Interviewer: A loop phenylalanine stands out at this site on the transglutaminase-like cysteine peptidase from Sulfurimonas sp.

The target is: MKLLLIIFIAVNVYASSYPYFSSKEIDIIKNTSGNKAKNRVEDYIKTINYYKYLSKKEQLAKVNSYLNQLLSKTDSNNNKTTDYWETPKEFLKIGYGDCEDYAIIKYYTLLKLGFKKSRLYMTIVYDKFSKSYHMVLSYFETRGKPPLILDNLSFRILTLDKRDDLIVHKLINEDGTYTLDKNYCLLRVDETHPKLKSLLKKVKKDN

The starting minibinder, of 79 residues, is: GVEKELEMAVEAMKEFDPSFPQNPTEEDKKEVVKDMITDIPFIKAFMKKYGLDDDEHNQITLRHADLLGMDIDDYLLPN

Structure prediction before any mutation:
Amino acid sequence: MKLLLIIFIAVNVYASSYPYFSSKEIDIIKNTSGNKAKNRVEDYIKTINYYKYLSKKEQLAKVNSYLNQLLSKTDSNNNKTTDYWETPKEFLKIGYGDCEDYAIIKYYTLLKLGFKKSRLYMTIVYDKFSKSYHMVLSYFETRGKPPLILDNLSFRILTLDKRDDLIVHKLINEDGTYTLDKNYCLLRVDETHPKLKSLLKKVKKDN
Amino acid sequence: GVEKELEMAVEAMKEFDPSFPQNPTEEDKKEVVKDMITDIPFIKAFMKKYGLDDDEHNQITLRHADLLGMDIDDYLLPN
């Protein structure tokens, strides 16, 4: 049964555990980042653990809503540059992030809840109203149908066809960079985004 | 405070939807907050009117929902 043990260990490290905070790590966060950061981390752990009992649709909705609520200007104690993508641990410790940082922590949170990475894509969109690029998280519940959009702008989850304010530019996950055709089919066009590649190295070290 | 912020959201709704009552009831104000949770066109109009980013809008929405005794979790999915 050595192969089954190896598979179990690998699954625990990559799929089911991250972000994980030991009691020692929580104490370090209190001492280095303060009580607000400690409380935010502890609240995240408790909340996501409770969400394990929900259906997948409810998990999507609750994760989007919870993480959209987690940060406020009154909780932010640190400066952040717009060029840096935070790991989930950095996001929770800092208490502030850009749209990319929300998409990233939603991605890892849903992976922790057992969602398949083949269905989850950080999605670079053009917002026709603000005339700027934005990042959301796309969940492909059903192949060939519009994905569900998790957006830090909205607590309600809508499918992409209900988001006529957005034009999809690129979709990324750890396996590659994709485009989306008119039938909602993913076409792999490149290796994954360099910033996501860099983030994955940091996530691996965050263990 | 929070009550002044809700008046600002009501003013944005009057501008966004000309049929909205000039003397809104508590139920009418709950519809404004429901739209702040659910209606992308109104959310964007509200943010533009007051120069708000996504985080500011979300925090205002949470305060309004709390003031009016609304649970945002009731509005996360289409019916």

How do they meet?

Designer: Binder residues T61, L62, I72 and L76 gather around that phenylalanine, target F155, while binder helix 3 lies against target L153. All structures and binding effects here are computed, not measured.

Interviewer: What comes of mutating the binder from T to D at position 61 and P to I at 78?

Designer: A large predicted loss. T61 rests on target F155, P78 only grazes the target, and the candidate has no reliable pose. Putting a charge against an aromatic ring may be the problem.

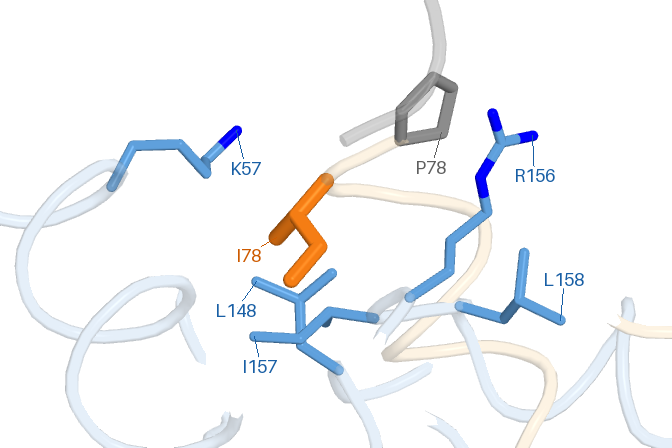
P to I at position 78, overlaid on the earlier pose near target R156 and I157, with the old side chain gray, the new orange and target residues blue. These views use one predicted model apiece and draw its polar contacts as dashes; the text goes by what most predictions agree on, which may be fewer bonds.

Interviewer: And D to K at position 35 with T to I at 61?

Designer: That outperforms the start in silico and becomes the baseline. Position 35 makes no lasting contact either way. Isoleucine keeps the contact with target F155 and plausibly suits the ring better than polar threonine, though the mutations aren't separated.

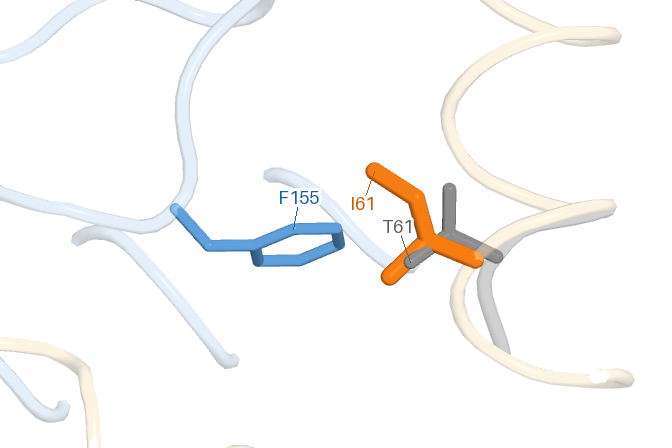
T to I at position 61, beside target F155.

Interviewer: What about I to Y at position 37 and I to Q at 40?

Designer: Predicted binding is much weaker. Binder I37 brushes target F155 and R156, and I40 sits against target R163 and D165. The candidate cannot be placed confidently, perhaps because of added bulk or polarity.

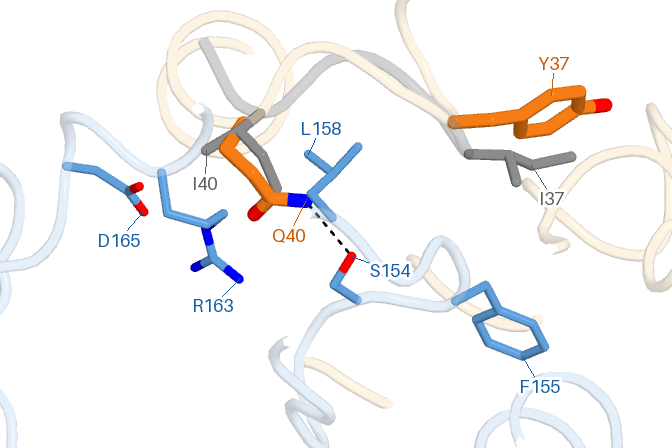
I to Q at position 40 and I to Y at 37, with target F155, R163 and D165.

Interviewer: L to M at position 76, plus P to Y at 78?

Designer: These are expected to hurt badly. Binder L76 nestles among target A61, S65 and F155, its backbone hydrogen-bonded to I157. No convincing pose remains; flexible methionine may fill that space less well.

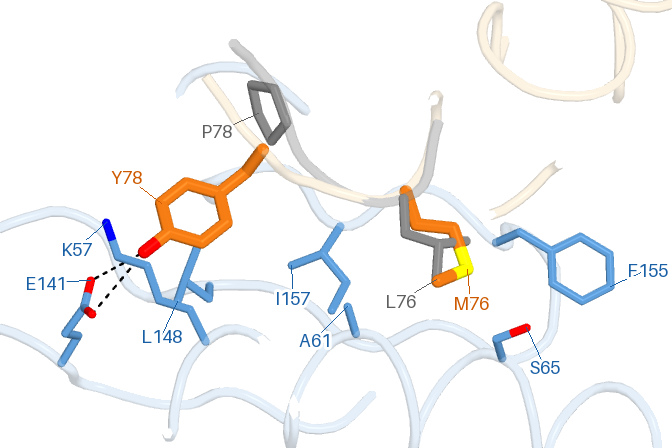
L to M at position 76 and P to Y at 78, with target A61, S65, F155 and I157.

Interviewer: How about T to V at position 38 and K to Y at 48?

Designer: Predicted binding is essentially unchanged, so the baseline stays. Valine leans on target R156 as the similarly shaped threonine does. Tyrosine gives up lysine's contact with target F129, at no evident net cost.

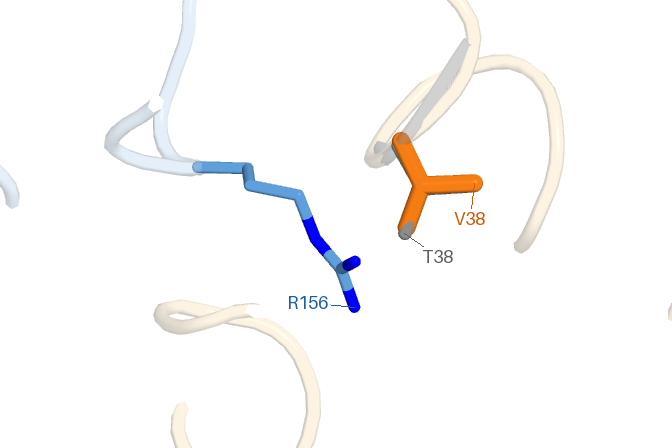
T to V at position 38, beside target R156.

Interviewer: Y to W at position 75 with L to I at 76?

Designer: The predicted effect is strongly negative. The original residues form backbone hydrogen bonds to target R156 and I157, whereas the candidate's placement is uncertain. A larger ring or branching near the backbone could disturb that pairing.

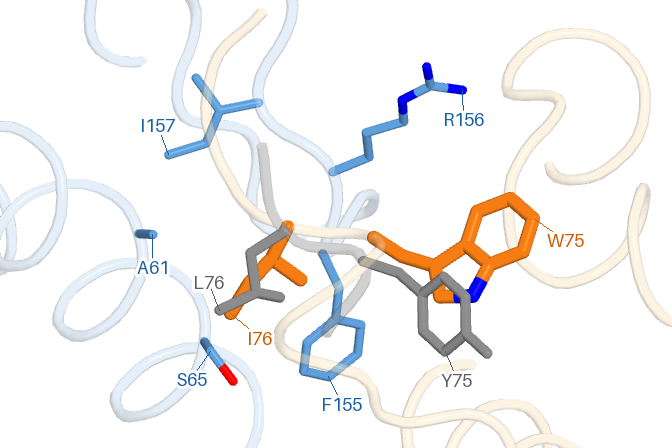
L to I at position 76 and Y to W at 75, with target F155, R156 and I157.

Interviewer: What happens with K to Y at position 44 and M to K at 47?

Designer: A predicted gain, and both carry forward. Binder K44 forms salt bridges with target D127 and D165 but lies near positive R163. Tyrosine hydrogen-bonds to both aspartates and packs against target F129 and L153, probably easing repulsion. Binder K47 also reaches L153, where methionine has no stable contact in the baseline, so either mutation may contribute.

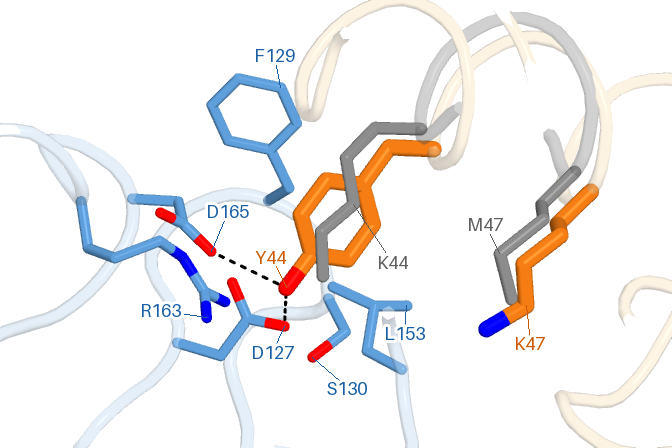
K to Y at position 44 and M to K at 47, with target D127, F129, L153 and D165.

Interviewer: A to F at position 45 and D to S at 54?

Designer: Predicted binding is stronger, making this the baseline. Neither residue at 45 engages the target, and serine touches target N152 and L153 less than aspartate does. The benefit may be indirect: binder D55 gains a hydrogen bond to target Y102, and binder Q59 one to the backbone of target Q69.

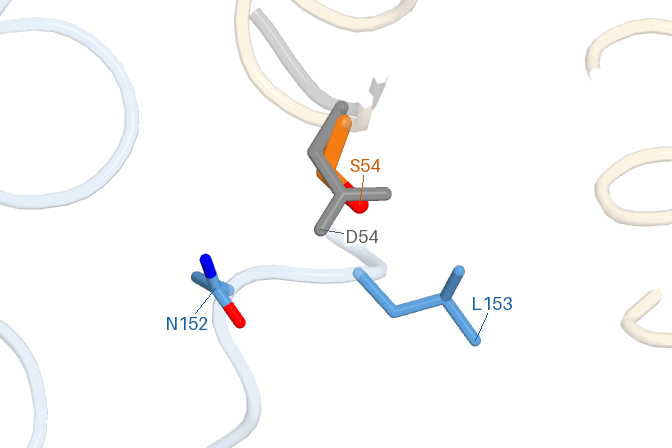
D to S at position 54, near target N152 and L153.

Interviewer: Take I to M at position 40, Y to E at 44, K to Q at 47 and L to K at 62.

Designer: That underperforms severely in silico, with no dependable pose. The first three original residues all touch target L153, and binder L62 covers target F155. Glutamate facing target D127 and D165 is one plausible cause among several.

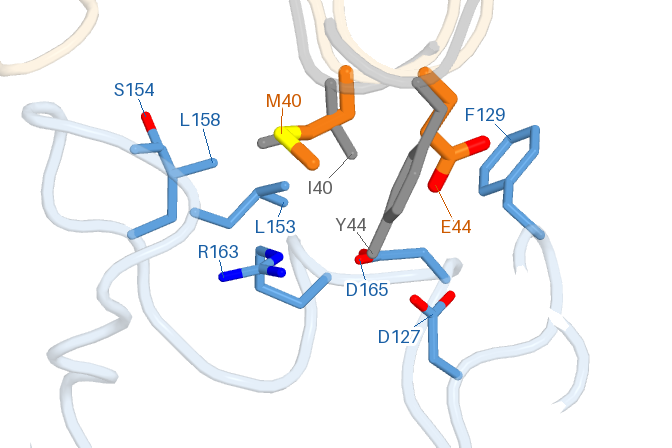
I to M at position 40 and Y to E at 44, overlaid on the earlier pose with target D127, L153 and D165.

Interviewer: Q to F at position 59 and D to N at 73?

Designer: A predicted loss. Phenylalanine cannot make glutamine's hydrogen bond to target Q69, and neutral asparagine trades a salt bridge with target K62 for a glancing contact. Either could matter.

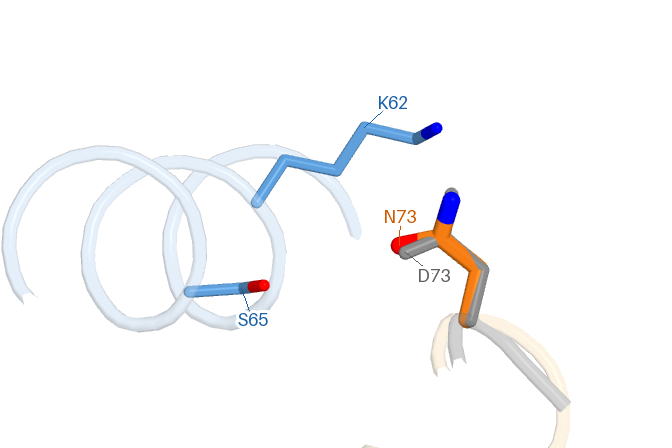
D to N at position 73, near target K62 and S65.

Interviewer: What of I to D at position 40, Y to A at 44, D to R at 53 and L to F at 62?

Designer: Predicted binding is far weaker, and the complex is poorly defined. The mutations remove the packing side chains of binder I40 and Y44, reverse a charge paired with target K73, and may crowd target F155. Their shares can't be told apart.

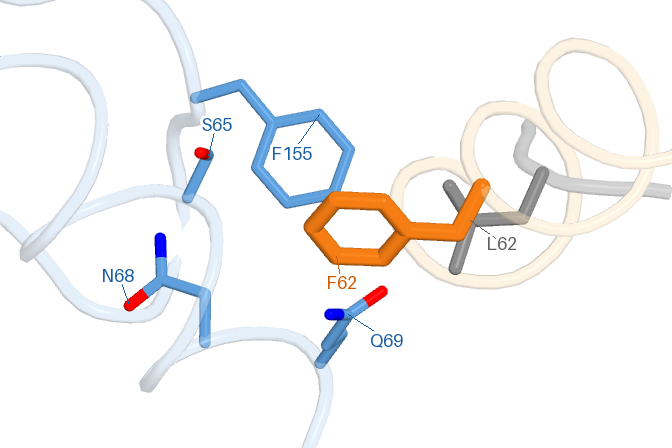
L to F at position 62, with target Q69 and F155.

Interviewer: I to R at position 61 with Y to F at 75?

Designer: The predicted loss is large, leaving no trustworthy pose. Binder Y75 bonds to target R156 through its backbone, which phenylalanine could also do. Suspicion therefore falls more on arginine, a charge replacing isoleucine against target F155.

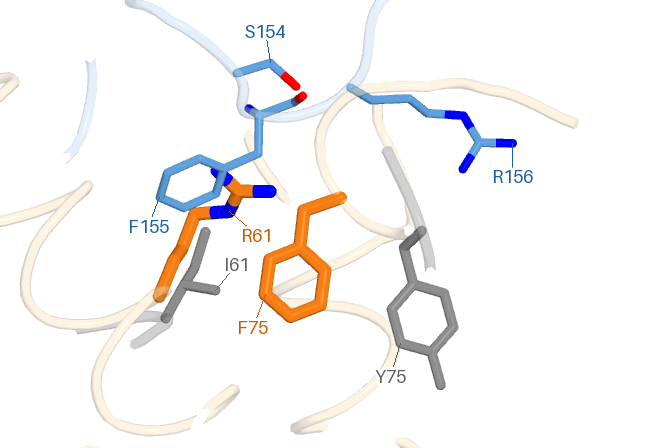
I to R at position 61 and Y to F at 75, overlaid on the earlier pose with target F155 and R156.

Interviewer: K to E at position 4, H to L at 64, P to E at 78 and N to D at 79?

Designer: Together they are expected to help, and all join the baseline. Where proline only skims the surface, binder E78 packs against target L158 and forms a salt bridge with target K162. That is the likeliest explanation, since the other new residues make no persistent contact, but it isn't isolated.

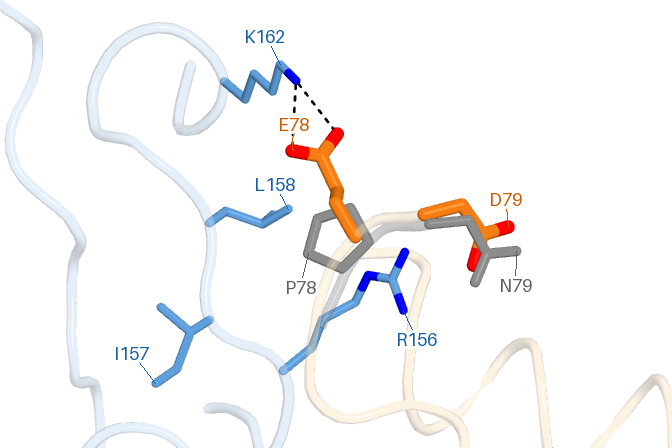
P to E at position 78 and N to D at 79, with target L158 and K162.

Interviewer: S to M at position 54 and E to W at 78?

Designer: This candidate underperforms by a wide margin in silico. Methionine adds packing on target H134, N152 and L153, and tryptophan moves to target K57, L60, L148 and I157. But the K162 salt bridge disappears, as do backbone hydrogen bonds from binder I37 and Y75. The new packing apparently cannot compensate.

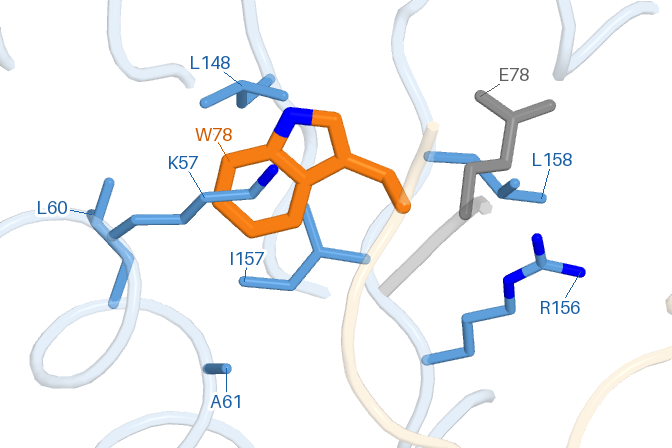
E to W at position 78, with target K57, L60, L148 and I157.

Interviewer: And I to Y at position 37, I to W at 43, D to H at 73 and E to G at 78?

Designer: The predicted effect is sharply negative, with no clear pose. The acidic partners of target K62 and K162 are gone, and large rings may fit poorly where the isoleucines meet target S154 and L153.

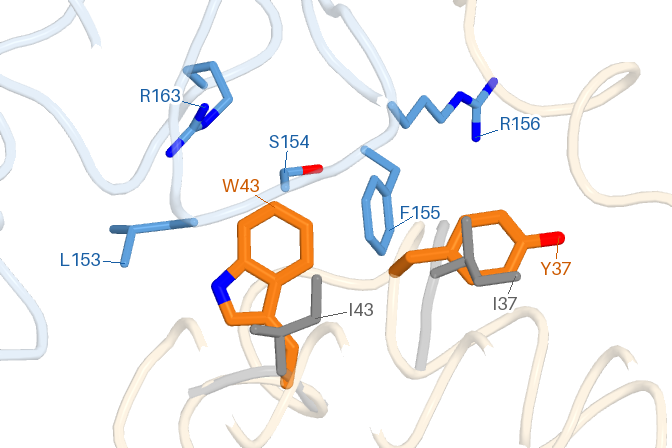
I to W at position 43 and I to Y at 37, with target L153, S154 and F155.

Interviewer: Which design is best overall?

Designer: The baseline carrying E4, K35, Y44, F45, K47, S54, I61, L64, E78 and D79. Its predicted binding is far stronger than the start's, with a confidently modelled interface.

Its sequence is: GVEEELEMAVEAMKEFDPSFPQNPTEEDKKEVVKKMITDIPFIYFFKKKYGLDSDEHNQIILRLADLLGMDIDDYLLED

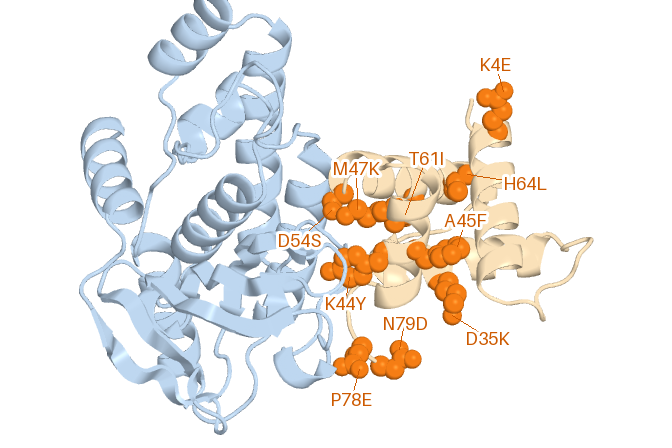
The final complex, with the target pale blue, the binder pale orange and side chains that differ from the start as orange spheres.

Interviewer: So what does this target want from a binder?

Designer: The predictions favor aliphatic side chains at binder positions 61, 62, 72 and 76 around target F155, and at 40 and 43 against target L153. They favor tyrosine at 44 for target D127 and D165, acids at 73 and 78 for target K62 and K162, and hydrogen-bonding side chains at 55 and 59. Binder residues 75 to 77 should keep their backbone bonds to target R156 and I157. Because the mutations come in groups, the warnings are inferences: avoid charges against target F155, acids facing its aspartates, and extra bulk where the binder's backbone bonds to the target.